The target is HmuV, a hemin import ATP-binding protein from Enterobacterales: MAEVAGLTGCGGLLDRSYLHLSGGEQQRVQLARVLAQLWRDGEPQGFLFLDEPTSALDLYHQQHILRLLHRLTRQGKLMVCTVLHDLNQASLWADRIILLHRGSLVAQGIPQQVLNTETLQHWYGAELIVHTATPHQRPQVMLLP

The starting design is a 66-residue minibinder: MIIVVLQMPKSEEDIKEVKKNLKEYRKRRRREEEGDDKDKKIVKIVEIILEAFEDDKDDKDKDKKR

Co-folded model of the target and the binder:
Amino acid sequence: MAEVAGLTGCGGLLDRSYLHLSGGEQQRVQLARVLAQLWRDGEPQGFLFLDEPTSALDLYHQQHILRLLHRLTRQGKLMVCTVLHDLNQASLWADRIILLHRGSLVAQGIPQQVLNTETLQHWYGAELIVHTATPHQRPQVMLLP
Amino acid sequence: MIIVVLQMPKSEEDIKEVKKNLKEYRKRRRREEEGDDKDKKIVKIVEIILEAFEDDKDDKDKDKKR
Repeated sequence: MAEVAGLTGCGGLLDRSYLHLSGGEQQRVQLARVLAQLWRDGEPQGFLFLDEPTSALDLYHQQHILRLLHRLTRQGKLMVCTVLHDLNQASLWADRIILLHRGSLVAQGIPQQVLNTETLQHWYGAELIVHTATPHQRPQVMLLP
Repeated sequence: MIIVVLQMPKSEEDIKEVKKNLKEYRKRRRREEEGDDKDKKIVKIVEIILEAFEDDKDDKDKDKKR
């Protein structure tokens, strides 16, 4: 438990009453608890579903959480499925992206395949551009004024 | 519009094990007849993930290596 709490940055939060925590603190405590439940043989294993786990977090903690999950999945036995609303966070951290519109699959693949100007303008209905300096770089999405 | 991000194990052997666990999760949840809206959303997304993996069955496409 202490190892998991240290990894998620919520070691001090576990000693506090849950009801006195902010929404962001509650999200981090819940992630730590779920990771602890998946912890076997010194590493998390299996499947982890997270529904907007960063919505109440500042940028630092959002980046920290997504980077942590990336590292844990590289260790070999964990798959993480995360619902996000930030296209650039999705581009940066995903191995694969699934786009759903009104509950239906409309695109899936690696970030470079899914995050392109044509696909995003069609489904989001927003004026934007997607910049990728090379085919192997993660796309960056820019809204147009 | 919903963006679902997958962060996956590196090896195909570990991905295969996770797919097995997802199939067992789906099977278990269908039997339990449960009304929790969160569980229904998760099951829907698991079904979409499993379907996407099955659609790759015939190709020799190595796009994931990049």

The binder's first strand slots between two target strands, making backbone hydrogen bonds with Val80 to Leu84 on one side and Asp95 to Leu100 on the other. Two binder helices cover a greasy patch around the target's Phe47, Phe49 and Met79. Below, mutated residues are the binder's, and the residues they touch are the target's.

All structures and binding effects here come from prediction, with no laboratory measurement behind them.

## Step 1: positions 46 and 49

Q: Val46 has no steady contact, while Ile49 rests on the target's Phe47 and Cys81. Would I regret ordering Val46Arg with Ile49Ser?

A: Probably; predicted binding worsens. No reliable pose emerges, perhaps because serine removes a hydrophobic contact.

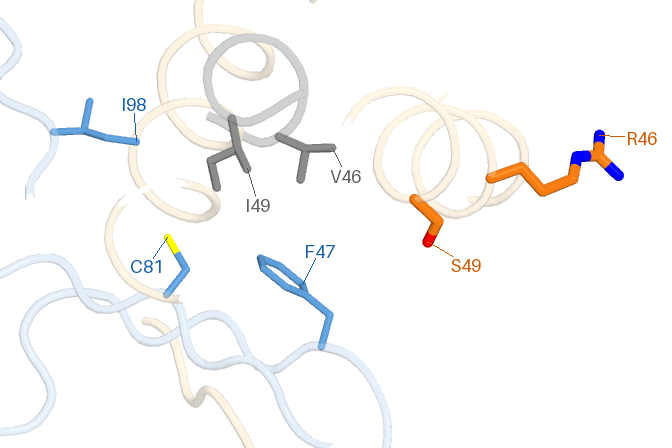
Ile49Ser and Val46Arg overlaid on the earlier pose near Phe47 and Cys81, with old side chains gray, new ones orange and target residues blue. Only one of the repeated predictions is pictured each time, with dashes for its possible hydrogen bonds; the text follows the consensus of the predictions, so the two can differ.

## Step 2: positions 3 and 64

Q: Ile3 touches Leu84, His85, Leu87 and Leu99; Lys64 has no steady partner. Would Ile3Arg with Lys64Pro beat the best design so far?

A: Probably not; it is predicted to fall short. Arg3 adds hydrogen bonds, including one to Tyr124, but they may not repay placing a charge among leucines.

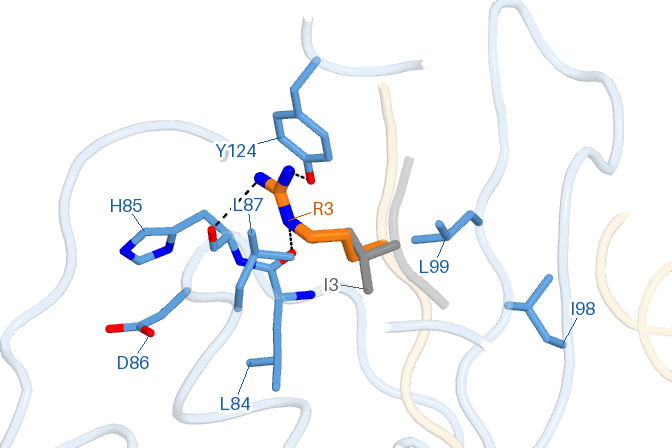
Ile3Arg near Leu84, Leu87 and Tyr124.

## Step 3: positions 6 and 7

Q: Leu6 lies against Cys81, Arg96 and Ile98, and Gln7 hydrogen-bonds to the backbone of Leu66 and Trp93. Say we make Leu6Val and Gln7Ile: gain, loss or no change?

A: A predicted loss. Val6 trades its packing partners for Met79, and Ile7 touches His70 and Thr73 but cannot make glutamine's side-chain hydrogen bonds. Either could be costly.

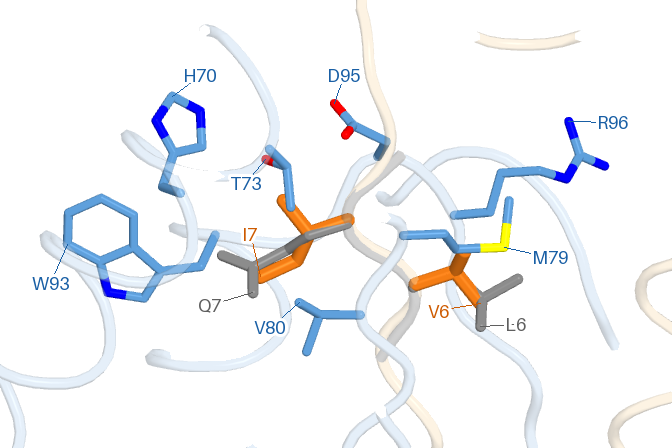
Gln7Ile and Leu6Val near His70, Thr73 and Met79.

## Step 4: positions 3 and 45

Q: Ile3 sits among leucines and Ile45 leans on Phe49. Could you check whether Ile3Trp with Ile45Phe makes a better binder?

A: It is a much poorer one in the prediction, with no trustworthy pose. The large rings may crowd spaces that suit isoleucine.

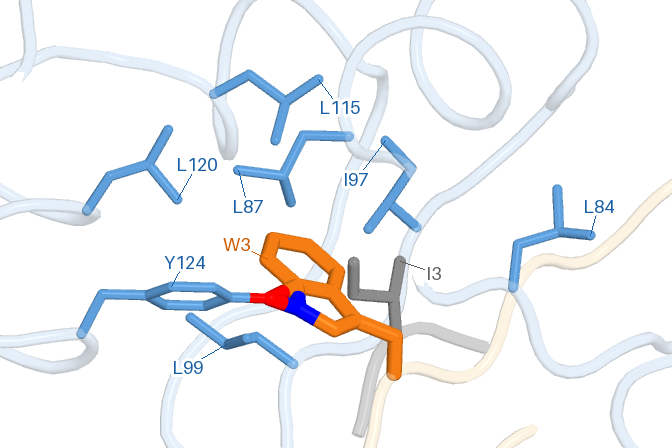
Ile3Trp near Leu84, Leu87 and Leu99.

## Step 5: positions 5 and 41

Q: Val5 touches Leu84, Ala90 and Ala94, and Lys41 forms a salt bridge with Asp51. Any benefit from Val5Leu with Lys41Glu?

A: None; the pair is a large predicted liability, and its pose is uncertain. Glu41 may repel Asp51, or leucine's branched tip may fit badly.

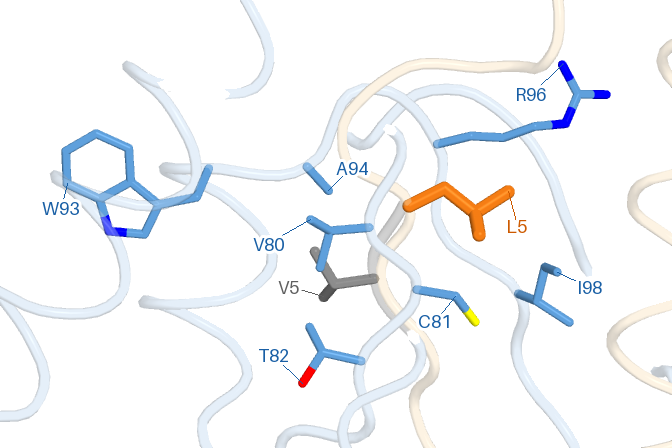
Val5Leu near Thr82, Trp93 and Ala94.

## Step 6: positions 14 and 18

Q: In the binder's first helix, Asp14 touches Gly76 and Val18 touches Met79. In your view, does Asp14Gly with Val18Ala stick better?

A: Yes, predicted binding improves, and both mutations carry forward. Ala18 keeps Met79, while Gly14 only grazes Gly76. Smaller side chains may let the helix settle closer, though the contacts offer no clear explanation.

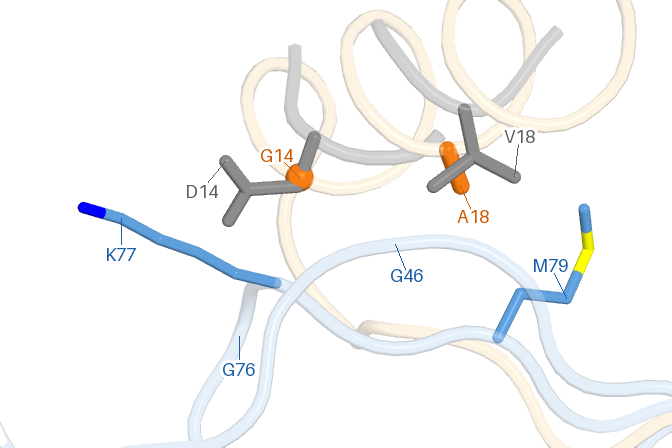
Val18Ala and Asp14Gly near Gly76 and Met79.

## Step 7: positions 42 and 49

Q: Ile42 rests on the target's Phe49, and Ile49 now meets Ile98, Leu105 and Gln108. Is Ile42Tyr with Ile49Gln an order I'd regret?

A: Probably; modelled binding falls sharply. Tyr42 adds Val83 and Leu100, but Gln49 keeps only Gln108. As with serine, a polar residue here may leave hydrophobic surface uncovered.

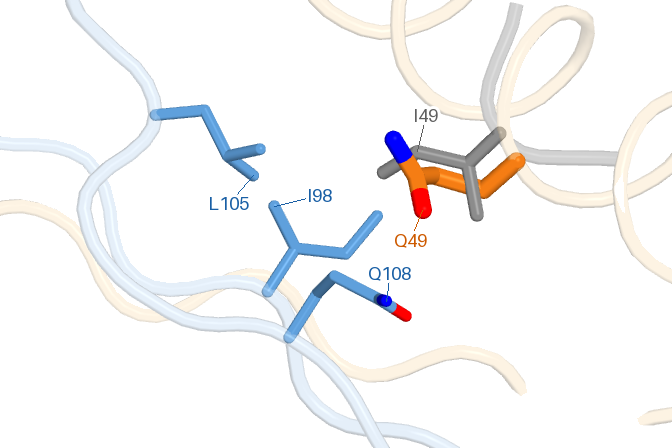
Ile49Gln near Ile98, Leu105 and Gln108.

## Step 8: positions 2 and 22

Q: Ile2 touches Val83 and pairs with Leu100's backbone, while Leu22 meets Phe47. If built, would Ile2Pro with Leu22Phe beat the best design so far?

A: Probably not; it is predicted to fall far short. Phe22 keeps Phe47, but Pro2 loses the Leu100 hydrogen bond. Proline has no backbone NH, so it likely frays the strand pairing.

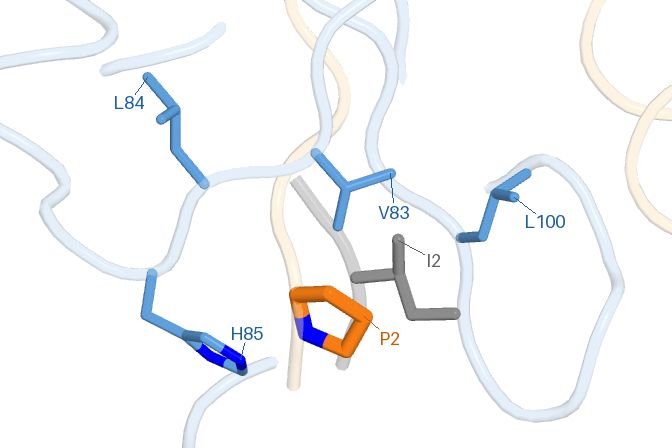
Ile2Pro near Val83 and Leu100.

## Step 9: positions 2 and 9

Q: Ile2 sits by Val83 and Leu100, and Pro9 touches Gly76 and Leu78. Suppose we introduce Ile2Phe and Pro9Met: which way does binding move?

A: A large predicted loss. Phe2 keeps the backbone bond and leans on Leu100 in place of Val83, while Met9 swaps Leu78 for Arg74. Proline's rigidity may matter where the strand ends, or the phenyl ring may be too bulky.

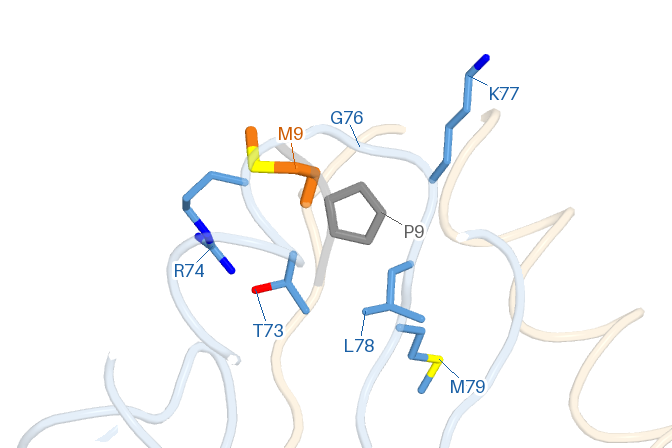
Pro9Met near Arg74, Gly76 and Leu78.

## Step 10: positions 1 and 21

Q: Met1 lies against His101, Trp123 and Tyr124, and Asn21 touches Gly46. Could you tell me whether Met1Ser with Asn21Gly is the better binder?

A: No, the two designs are predicted to be on par, so neither mutation is kept. Ser1 hydrogen-bonds to His101 and Trp123's backbone, possibly offsetting lost packing. Gly21 hardly reaches the target.

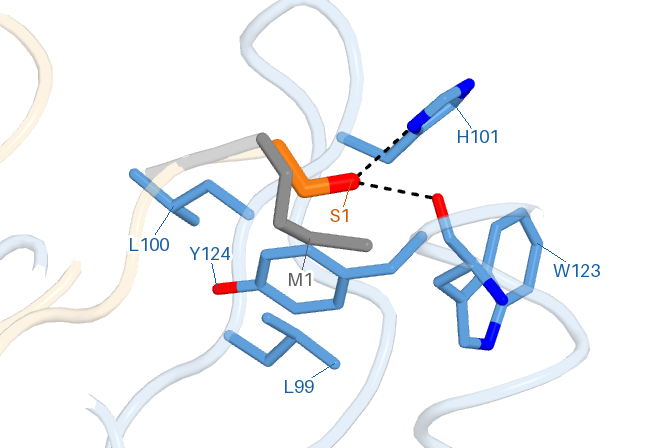
Met1Ser near His101, Trp123 and Tyr124.

## Step 11: positions 6 and 8

Q: Leu6 meets Cys81, Arg96 and Ile98, while Met8 lies on Met79 and Arg96. Any benefit from Leu6Val with Met8Leu?

A: None; they are a predicted liability. Val6 keeps the same neighbours, and Leu8 trades Arg96 for Asp95. Shorter side chains may fill this surface less snugly.

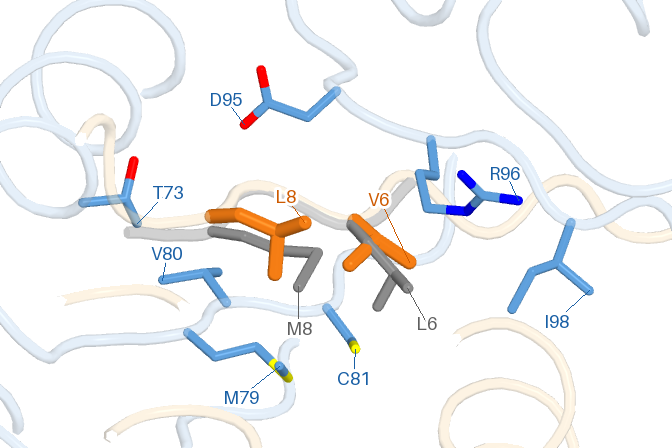
Leu6Val and Met8Leu near Met79, Cys81 and Arg96.

## Step 12: positions 8 and 22

Q: Met8 touches Met79 and Arg96, and Leu22 touches Phe47. Do you expect Met8Gln with Leu22Met to stick better?

A: No, computed binding gets worse. Met22 adds Met79, but Gln8 loses Arg96, and the binder's Lys38 loses its salt bridge to Asp51. An amide may be a poorer partner for Met79 than methionine is.

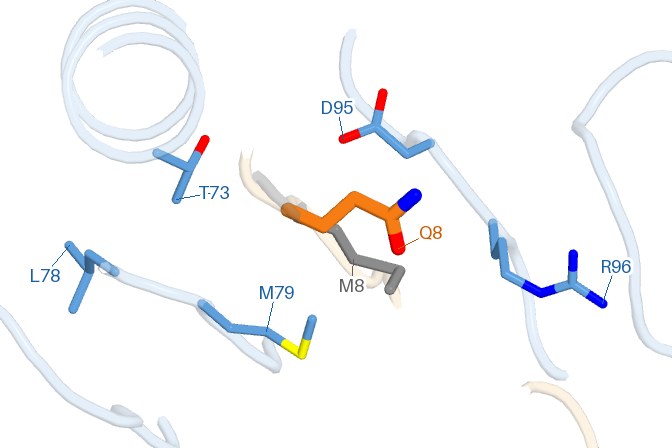
Met8Gln near Met79, Asp95 and Arg96.

## Step 13: positions 8 and 54

Q: Met8 spans Met79 and Arg96, whereas Glu54 has no steady contact. Would I be sorry I ordered Met8Leu with Glu54Lys?

A: Probably; predicted binding drops. Leu8 keeps both partners and Lys54 finds none, so their contacts don't explain it. The bridge from the binder's Lys38 to Asp51 disappears again, which may contribute.

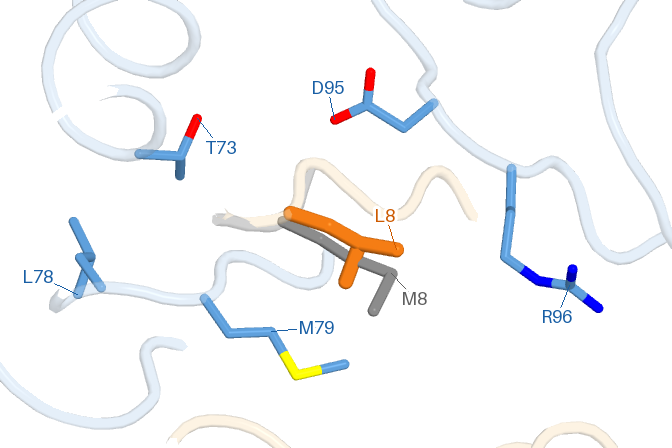
Met8Leu near Met79, Asp95 and Arg96.

## Step 14: positions 8 and 49

Q: Met8 rests on Met79 and Arg96, and Ile49 on Ile98, Leu105 and Gln108. Would Met8Leu with Ile49Ser outdo the best design so far?

A: Probably not; it trails far behind in the prediction and has no dependable pose. Both mutations appeared in earlier setbacks, and losing Ile49's hydrophobic cover plausibly compounds a poorer fit at position 8.

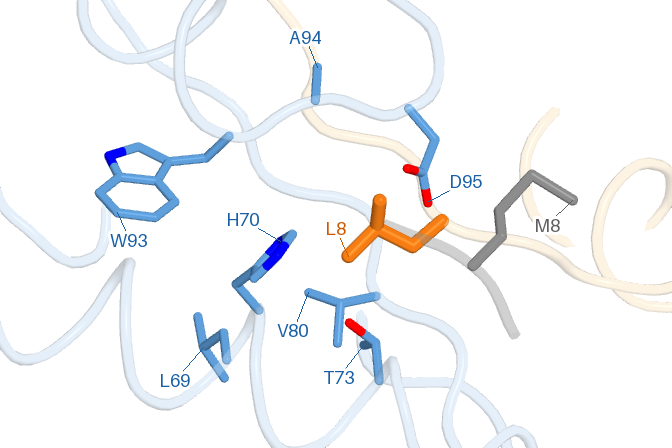
Met8Leu near Thr73, Val80 and Asp95.

## Step 15: positions 3 and 45

Q: Ile3 nestles against Leu84, His85, Leu87 and Leu99, and Ile45 now touches Leu100. Say we build in Ile3Phe and Ile45Met: gain, loss or neither?

A: A predicted loss. Met45 keeps Leu100, while Phe3 reaches Ala90, Leu115 and Tyr124 but stops packing against Leu84. Like arginine and tryptophan, it may be too large to sit comfortably.

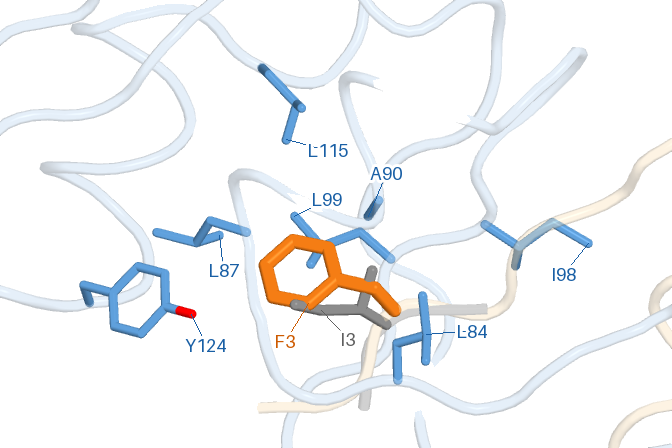
Ile3Phe near Leu84, Leu115 and Tyr124.

## Step 16: positions 22 and 45

Q: Leu22 touches Phe47 and Ile45 touches Leu100. Would you check whether Leu22Ile with Ile45Phe gives a better binder?

A: It gives a far poorer one, by prediction. Ile22 adds Met79 and Phe45 adds Phe49, yet the binder's Ile3 and Val4 lose packing. The ring may wedge the helix against the target at the strand's expense.

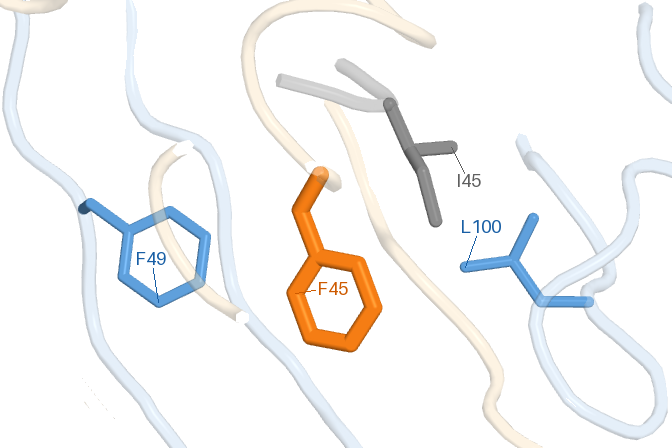
Ile45Phe near Phe49 and Leu100, with the old binder overlaid on the new pose.

## Step 17: positions 5 and 21

Q: Val5 meets Leu84, Ala90 and Ala94, and Asn21 meets Gly46. Any benefit from Val5Met with Asn21Gly?

A: Yes, a predicted benefit, and both carry forward. Met5 gives up Ala90 but adds packing on Thr82 and Trp93, where its flexible, unbranched chain may fit as leucine could not. Gly21 barely makes contact, while the binder's Glu13 and Glu17 gain salt bridges to Lys77 and Arg40. Asn21Gly was part of a neutral pair in step 10, which hints at Met5 without isolating it.

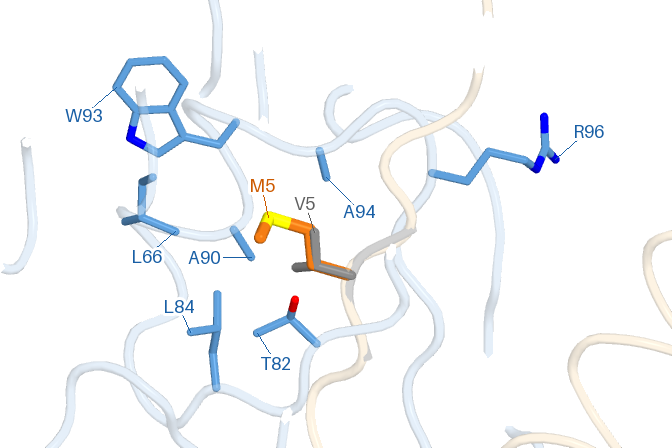
Val5Met near Thr82, Leu84 and Trp93.

## Step 18: positions 6 and 45

Q: Leu6 sits on Cys81, Arg96 and Ile98, and Ile45 on Leu100. What's your view: does Leu6Trp with Ile45Val stick better?

A: No, predicted binding is much worse. Val45 keeps Leu100, but Trp6 moves toward Leu66, His70 and Trp93 and pairs with Val80, formerly the partner of the binder's Gln7. The bulky ring seems to push the strand out of register.

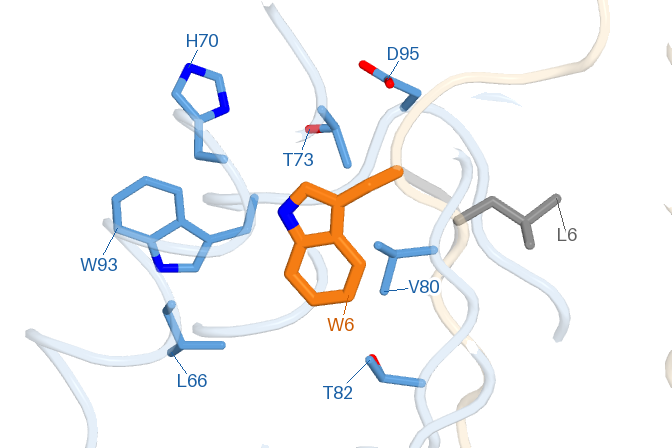
Leu6Trp near Leu66, Val80 and Trp93.

## Step 19: positions 2 and 10

Q: Ile2 pairs with Leu100's backbone, and Lys10 sits against the like-charged Arg74. Would I regret ordering Ile2Leu with Lys10Gln?

A: Not really; predicted binding is about unchanged, and neither is kept. Leu2 retains the backbone bond and adds packing on Leu100. Gln10 stays against Arg74 without the charge clash, which may have cost little to begin with.

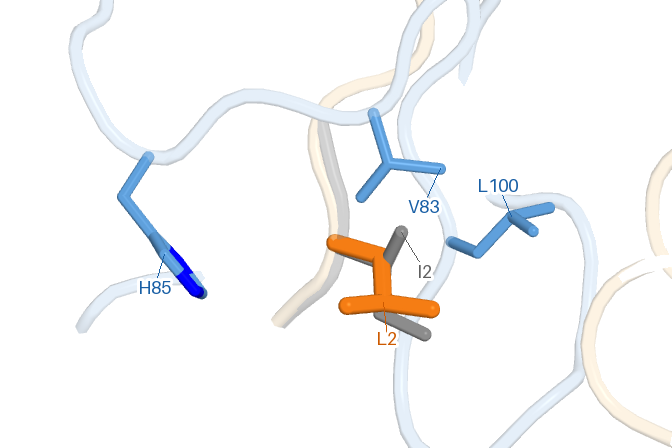
Ile2Leu near Val83 and Leu100.

## What this target wants

The best design overall comes from step 17. It carries Val5Met, Asp14Gly, Val18Ala and Asn21Gly, has a confidently modelled interface, and is predicted to bind far better than the start.

Its sequence is: MIIVMLQMPKSEEGIKEAKKGLKEYRKRRRREEEGDDKDKKIVKIVEIILEAFEDDKDDKDKDKKR

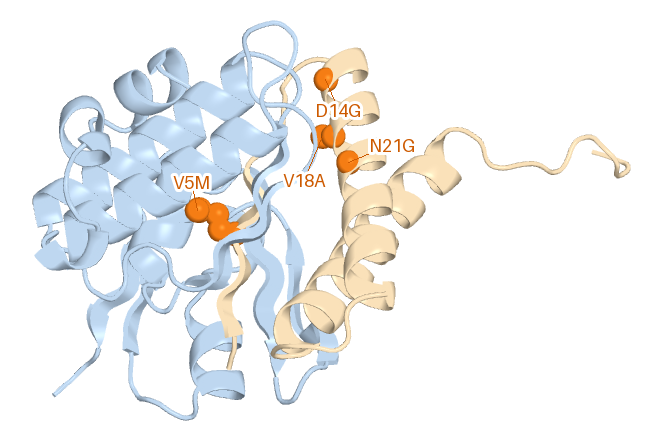
The final complex, with the target pale blue, the binder pale orange and the changed side chains as orange spheres.

Mutations came in pairs, so preferences at single positions are inferences. Above all, the predictions favor an intact strand from binder positions 2 to 8, held in register between the target's strands. Along it, they favor isoleucine or leucine at 2, isoleucine at 3 among the target's leucines, methionine at 5 reaching Trp93, leucine at 6 and a hydrogen-bonding glutamine at 7, followed by Met8 and Pro9. Positions 1 and 10 appear to tolerate neutral polar residues.

On the binder's helices, the predictions favor small residues at 14 and 18, with glycine acceptable at 21. Medium aliphatic side chains at 22, 42, 45 and 49 cover the target's Phe47, Phe49, Leu100 and Ile98. Around the edge, the binder's Glu13, Glu17 and Lys38 meet opposite charges on the target.

They disfavor proline within the strand, a charge at 3, polar residues at 49, and aromatic rings in place of the interface's isoleucines and leucines. Those rings often touch more of the target, yet every design that introduces one is predicted to bind worse.